A minibinder against an AsnC/Lrp ligand-binding domain

The starting design was a 70-residue minibinder that laid one strand alongside a strand of its target, a transcription regulator AsnC/Lrp ligand binding domain-containing protein, and rested its first helix against a target helix. All structures and binding outcomes here were computed, not measured.

Target: MIKAYILVKTRVGKLEKVLQKARELKNVESIAVVTGDCDLIVKVKVRDTEQLLQLTDELQTIDGIRQTTTHVIEKEITL

Starting binder: GVEVTPSAIPTDDGTLLLTASVIPDGDKELFRKVLDALEEVAAEVTDDTTPEEHARLVRAKVDKVFAENS

The two are predicted to dock like this:
């Protein structure tokens, strides 16, 4: 299983539309609306890199997306 | 090109995330190869891997992908 956070920047006035479409995607665990350098953080959990590529492609084709950055989680370490 | 940045991010619940951020450039095959390399990193890192060791491993794997696709 691969876990990732996809950071999304939306075009002005498109946040609600993008959010509605992103909620329809499979393998999305949660979506946070945030402030700062990006507008949405999309948490995903997929089987393999092919599914991650497909999910990122589906996300990037949503009207109103300006940019995505994928943060792949290599390891979670409990301190 | 595709930009890859290793990072170590502390979370509010007391975990440390070893991550690699990827900014794609429209080359889907290169993006796939980078993601495959990052999965290899995930298979090699452990609870004892330091952020510095993780960063070196990410760069080594990704540099190999870029060399093969130049």
């Amino acid at each position: 299983m691969i876990k990732a956070y996809i950071l999304v920047k939306t075009r002005v006035g498109k946040l609600e539309k993008v959010l509605q479409k992103a909620r329809e995607l499979k393998n999305v665990e949660s979506i946070a609306v945030v402030t700062g350098d990006c507008d949405l953080i999309v948490k995903v959990k997929v089987r393999d890199t092919e599914q991650l590529l497909q999910l990122t492609d589906e996300l990037q084709t949503i009207d109103g997306i300006r940019q995505t950055t994928t943060h792949v989680i290599e390891k979670e370490i409990t301190l | 090109g595709v930009e890859v940045t290793p990072s170590a991010i502390p979370t509010d619940d007391g975990t440390l995330l070893l991550t690699a951020s990827v900014i794609p450039d429209g080359d889907k095959e290169l993006f796939r190869k980078v993601l495959d390399a990052l999965e290899e990193v995930a298979a090699e890192v452990t609870d004892d891997t330091t952020p510095e060791e993780h960063a070196r491993l990410v760069r080594a794997k990704v540099d190999k992908v870029f060399a093969e696709n130049s």

Binder Gly14, Leu16, Leu18, Ala20 and Val22 made backbone hydrogen bonds along the target from Leu79 to Thr70. On the binder helix, Phe31 and Leu35 covered target Thr49, Leu52 and Leu53, and Leu38 met target Val72. Binder Lys28, Arg32 and Asp47 formed salt bridges with target Asp57, Glu50 and Lys75, respectively. Each mutant was built on the current lead, the best binder so far, and compared with it.

Val22→Ala/Ile23→Val/Val45→Phe was predicted to weaken binding greatly. Ala22 kept the backbone bond to target Thr70 and Val23 still touched target Thr69, while position 45 kept target Lys75 but lost Glu74. Either the smaller strand residues or the bulkier loop residue could have been responsible.

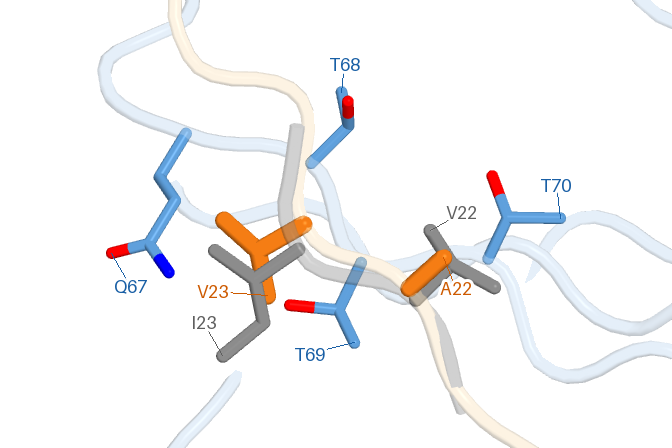
Val22→Ala and Ile23→Val beside target Thr69 and Thr70, with old side chains in gray, new ones in orange and target residues in blue. Throughout, dashed lines are the polar contacts of just the one model drawn; the text counts only contacts that most of the models share.

Asp36→Asn left predicted affinity about the same and was not kept. The amide lay less closely against target Thr49 but still hydrogen-bonded to it, suggesting that this contact did not need a charge.

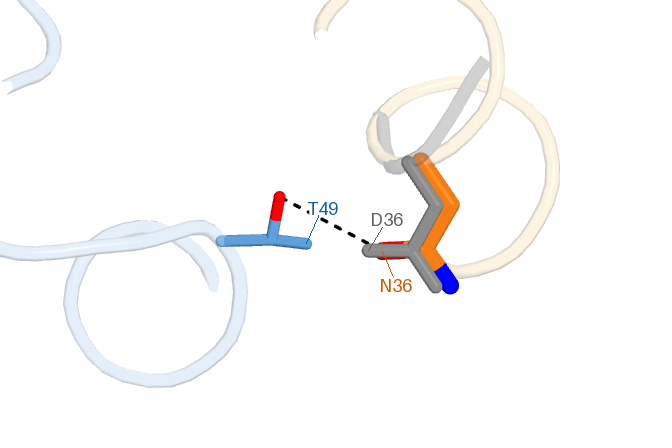
Asp36→Asn beside target Thr49.

With Thr19→Ile/Pro24→Tyr/Glu40→Asp, predicted affinity was higher, and this mutant became the current lead. Ile19 reached target His71 as well as Ile73. Pro24 had only grazed the target, whereas Tyr24 lay against its Thr56 and Gln60. Binder Ser21 also gained a hydrogen bond to target His71. Position 40 made no lasting contact in either form, so the two larger side chains probably helped by covering more surface, though neither was tested alone.

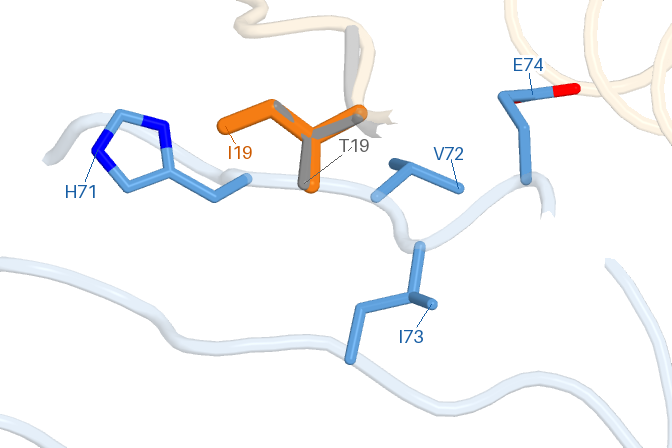
Thr19→Ile near target His71 and Ile73.

For Leu18→Asn/Ile19→Met/Glu39→Arg, predicted affinity was far lower, and the binder could not be placed reliably. Leu18 had rested against target Lys75 and Ile77, where a polar amide may be a poor match for the hydrocarbon surface. The other substitutions could also have contributed.

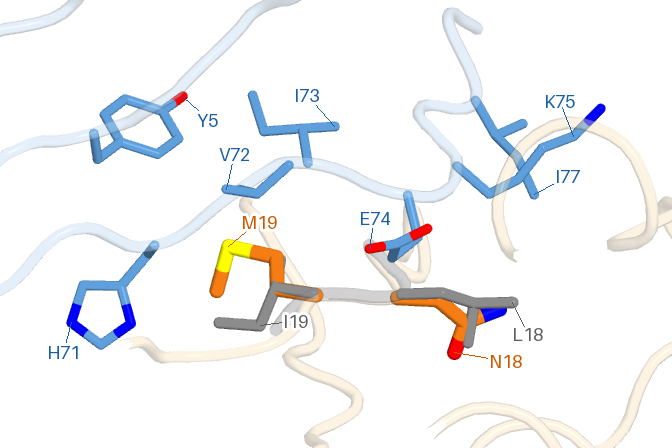
Leu18→Asn and Ile19→Met with target His71, Ile73, Lys75 and Ile77.

Val22→Thr/Glu39→Lys/Ala42→Leu made little difference to predicted affinity, and the lead stayed. The backbone bonds to target Thr70 and Glu74 survived, and Lys39 touched target Ile2 as well as Thr49. Position 39 appeared to tolerate a charge reversal, at least in this combination.

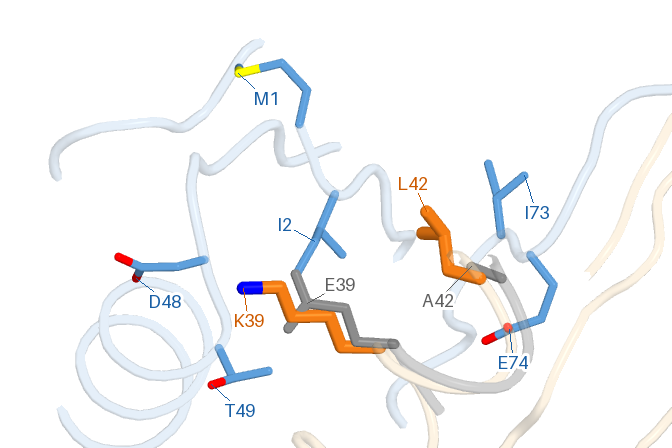
Ala42→Leu and Glu39→Lys near target Ile2, Thr49 and Glu74.

Leu16→Phe was predicted to weaken binding sharply, leaving no dependable model of the complex. Leu16 had paired with the backbone of target Ile77 and leaned on target Leu79. Since the substitution kept the position hydrophobic, the ring's size or shape was the likely problem.

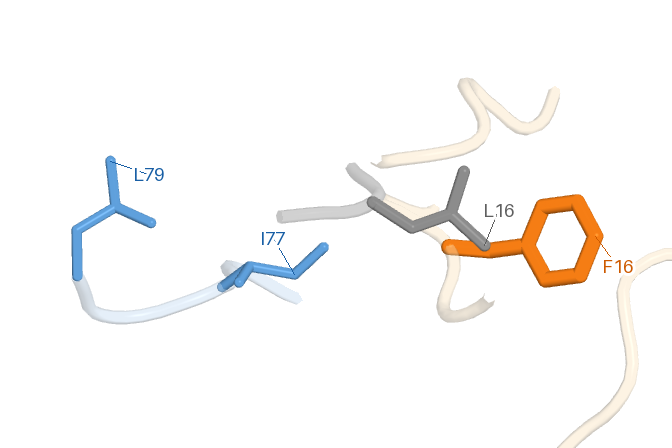
Leu16→Phe with target Ile77 and Leu79.

Ile19→Leu/Ser21→Asn/Val45→Ala lowered predicted affinity. Leu19 retained target Ile73 but lost His71, while Asn21 still hydrogen-bonded to that histidine and Ala45 still touched target Lys75. Isoleucine's branching near the backbone suits strands, which may explain part of the loss.

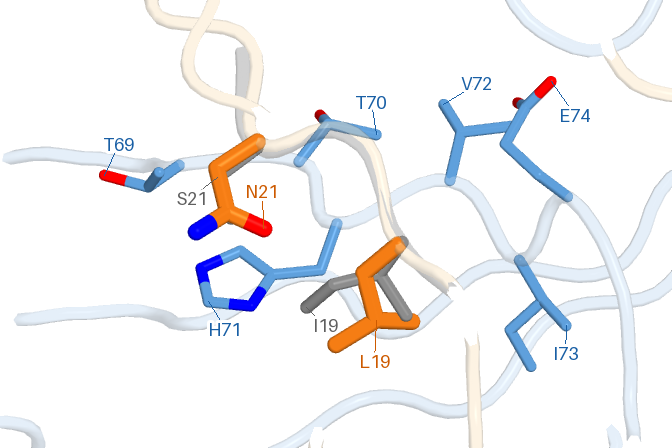
Ile19→Leu and Ser21→Asn along target Thr69 to Glu74.

The Gly14→Leu/Leu18→Tyr/Ser21→Tyr mutant had much lower predicted affinity and no well-defined position on the target. All three substitutions added bulk to the pairing strand, where the old residues had bonded to target Leu79, Lys75, Glu74 and His71. Crowding is a plausible cause.

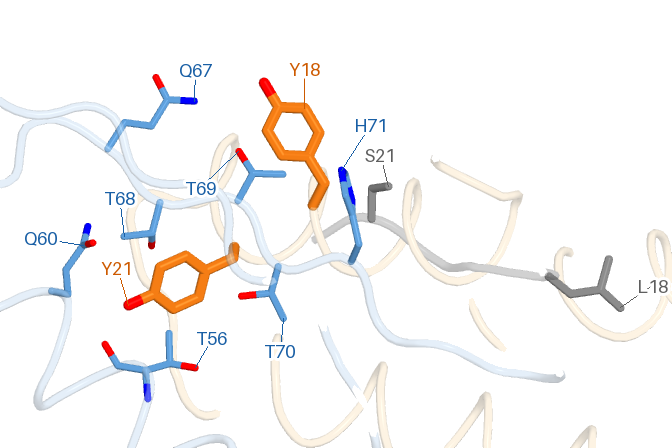
Leu18→Tyr and Ser21→Tyr overlaid on the earlier design's pose, with target Gln67 to His71.

Leu17→Ala/Leu18→Arg/His54→Gln was predicted to weaken binding severely, and the bound arrangement was uncertain. The two leucines had covered target Lys75, Glu76 and Ile77, and His54 had touched target Glu74. Removing nonpolar surface and placing a positive charge near the target lysine may both have been costly.

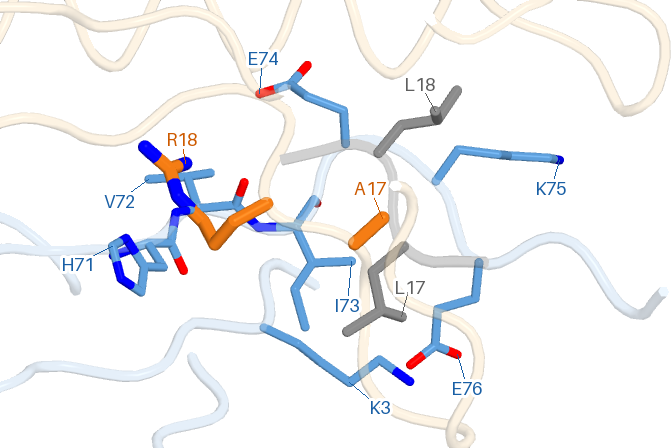
Leu18→Arg and Leu17→Ala overlaid on the earlier design's pose, near target Glu74, Lys75 and Glu76.

Leu38→Phe was predicted to strengthen binding and was carried forward. Both side chains contacted target Val72. Elsewhere, binder Ile23 picked up target Thr69 and binder Glu39 lost target Thr49. The ring may have filled the space beside the valine more fully, though it gained no new partner.

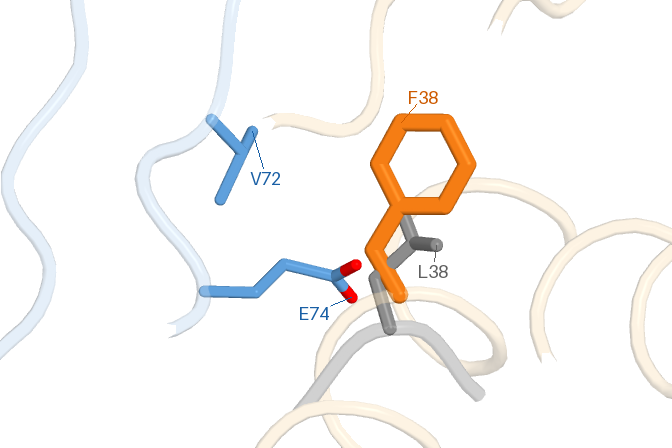
Leu38→Phe beside target Val72 and Glu74.

With Leu16→Tyr/Glu39→Phe/Asp47→Gln, predicted affinity fell steeply. Tyr16 lost the backbone bond to target Ile77 and the contact with target Leu79, and binder Gly14 came unpaired too. Phe39 spread across target Ile2, Asp48, Thr49 and Leu52, while Gln47 exchanged the salt bridge to target Lys75 for a backbone hydrogen bond. Given the earlier phenylalanine result, the ring at position 16 was the likeliest cause, apparently loosening that end of the strand.

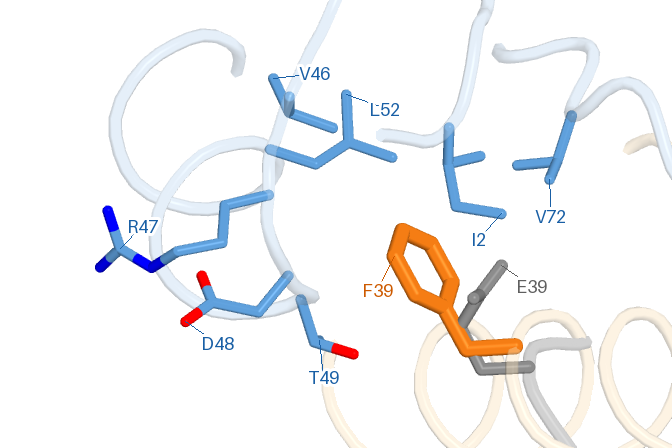
Glu39→Phe among target Ile2, Asp48, Thr49 and Leu52.

Ile23→Gln/Phe31→Tyr/Asp47→Gln gave higher predicted affinity and became the current lead. Gln23 hydrogen-bonded to target Gln67. Tyr31 kept the ring's contacts with target Leu53 and Thr56 and added hydrogen bonds to target Thr56 and Thr70. Gln47 gave up the salt bridge but lay along target Lys75 and Ile77 and bonded to the backbone of target Glu76 and Thr78. Binder Thr15 also gained a bond to target Glu76. These added polar contacts probably drove the gain, although the share of each substitution is unknown.

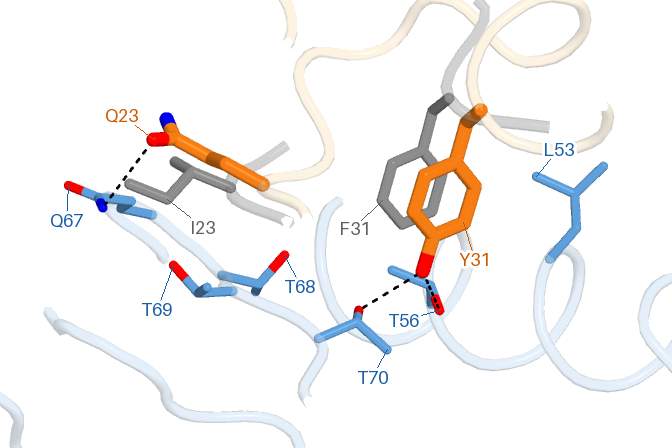
Phe31→Tyr and Ile23→Gln with target Leu53, Thr56, Gln67 and Thr70.

Leu18→Ile/Gln23→Ala/Ala42→Arg made predicted affinity far lower. Ile18 preserved the strand pairing and Arg42 still touched target Glu74, but Ala23 could not hydrogen-bond to target Gln67, and binder Thr15 lost target Glu76. Those losses may have combined with a subtler misfit at position 18.

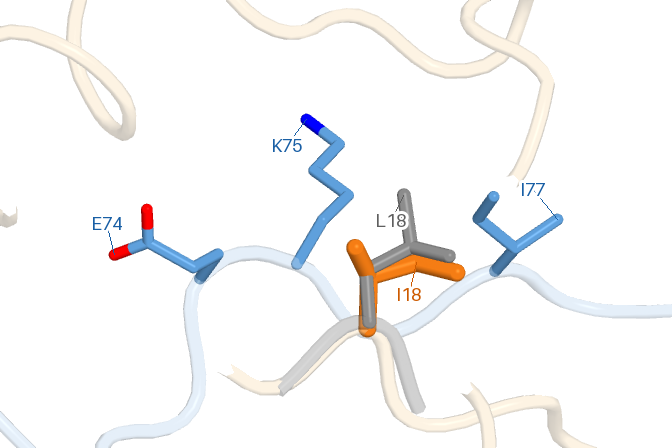
Leu18→Ile beside target Glu74, Lys75 and Ile77.

Tyr31→Val was predicted to weaken binding. Valine scarcely reached target Leu53 and lost the hydrogen bonds to target Thr56 and Thr70. Binder Tyr24 also lost target Leu53, Thr56 and Asp57, suggesting that Tyr31 both bridged the target's helix and strand and steadied the other tyrosine.

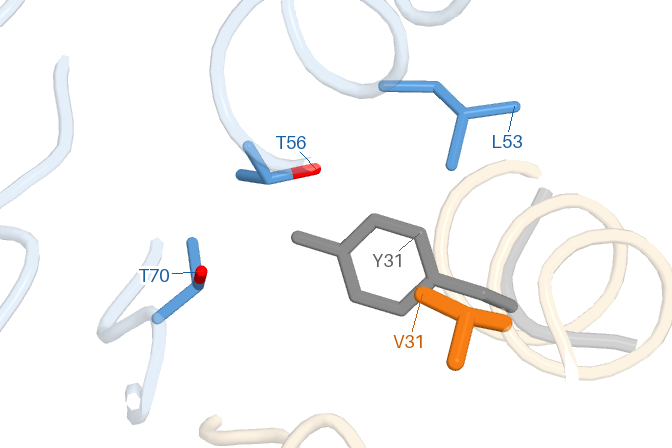
Tyr31→Val with target Leu53, Thr56 and Thr70.

For Leu17→Met/Arg32→Lys/His54→Arg, predicted affinity was much lower. Met17 and binder Thr15 both lost touch with target Glu76. Lys32 kept the hydrogen bond to target Thr49 but not the salt bridge to target Glu50. A new salt bridge from Arg54 to target Glu74 evidently did not compensate.

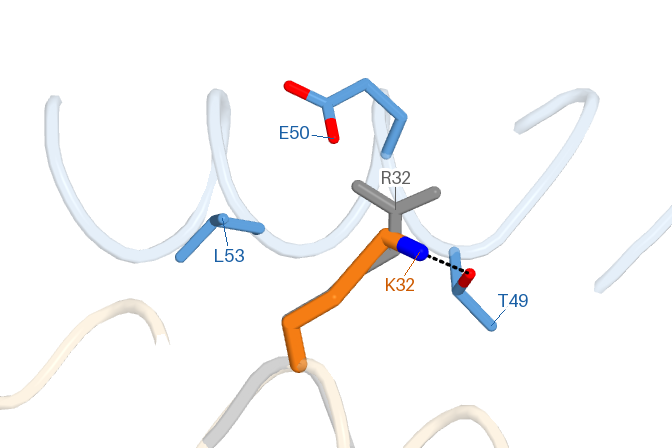
Arg32→Lys near target Thr49, Glu50 and Leu53.

The reversion Phe38→Leu lowered predicted affinity. Leucine still met target Val72, but binder Ala20 lost target Glu74 and binder Thr15 lost target Glu76. Phenylalanine was thus favored in two backgrounds, perhaps because it helped seat the binder strand.

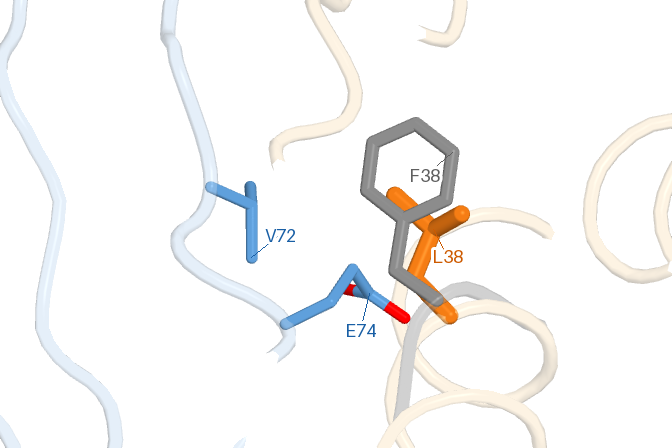
Phe38→Leu beside target Val72 and Glu74.

Gly14→Trp/Glu39→Pro/Gln47→Ile was predicted to weaken binding greatly, and no reliable complex emerged. Tryptophan may have crowded target Leu79, proline tends to disrupt helices, and isoleucine's side chain cannot make glutamine's bonds to the target backbone. Any of these could have mattered.

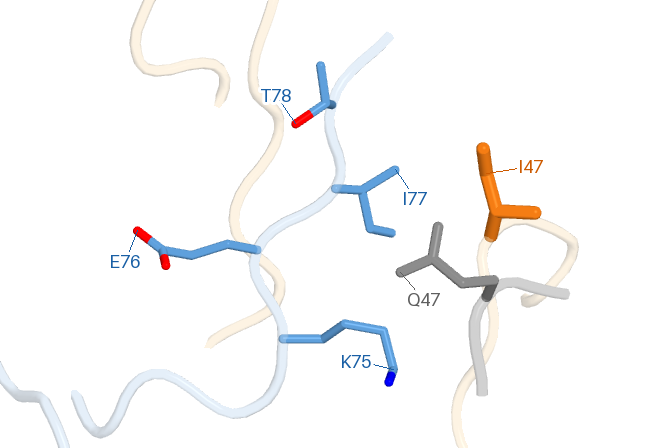
Gln47→Ile with target Lys75 to Thr78.

With Thr15→Pro/Leu18→Ala/Lys28→Met, predicted affinity dropped sharply and the binder's placement was unresolved. The substitutions removed the groups that had hydrogen-bonded to target Glu76, covered target Ile77 and paired with the charge of target Asp57. Proline may also have distorted the strand.

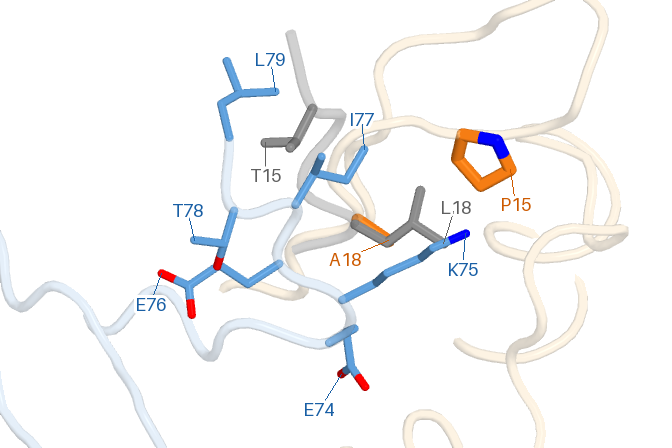
Leu18→Ala and Thr15→Pro along target Glu74 to Leu79.

The best design carried Thr19→Ile/Ile23→Gln/Pro24→Tyr/Phe31→Tyr/Leu38→Phe/Glu40→Asp/Asp47→Gln, and its predicted affinity was far higher than that of the starting design.

Final binder: GVEVTPSAIPTDDGTLLLIASVQYDGDKELYRKVLDAFEDVAAEVTQDTTPEEHARLVRAKVDKVFAENS

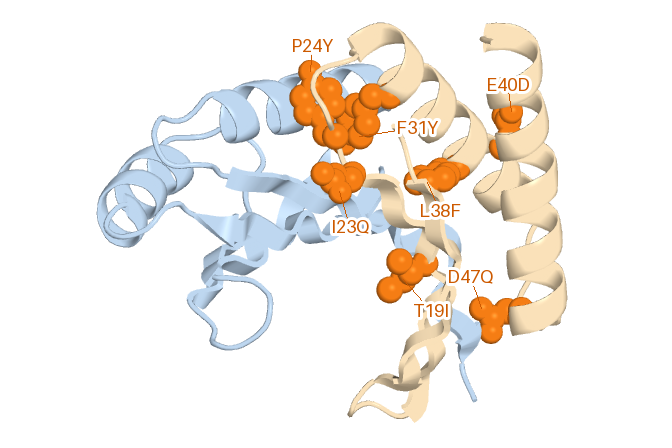
The final complex, with the target in pale blue, the binder in pale orange and side chains that differ from the start as orange spheres.

The predictions favor a binder strand paired along target Thr70 to Leu79, with leucine at binder positions 16 and 18 and isoleucine at 19. They disfavor aromatic rings at 16. Every mutant that replaced Leu18 or enlarged Gly14 also fared far worse, although each carried other substitutions.

Beyond that strand, the clearest preferences are for Phe38 against target Val72 and for Tyr31, rather than a small side chain, between target Leu53, Thr56 and Thr70. Combined substitutions also support Tyr24 against the target helix, Gln23 bonding to target Gln67, and Gln47 reaching the target backbone. Binder positions 36 and 39 appear tolerant of changes in charge, whereas the predictions tentatively favor keeping Lys28 and Arg32 opposite target Asp57 and Glu50.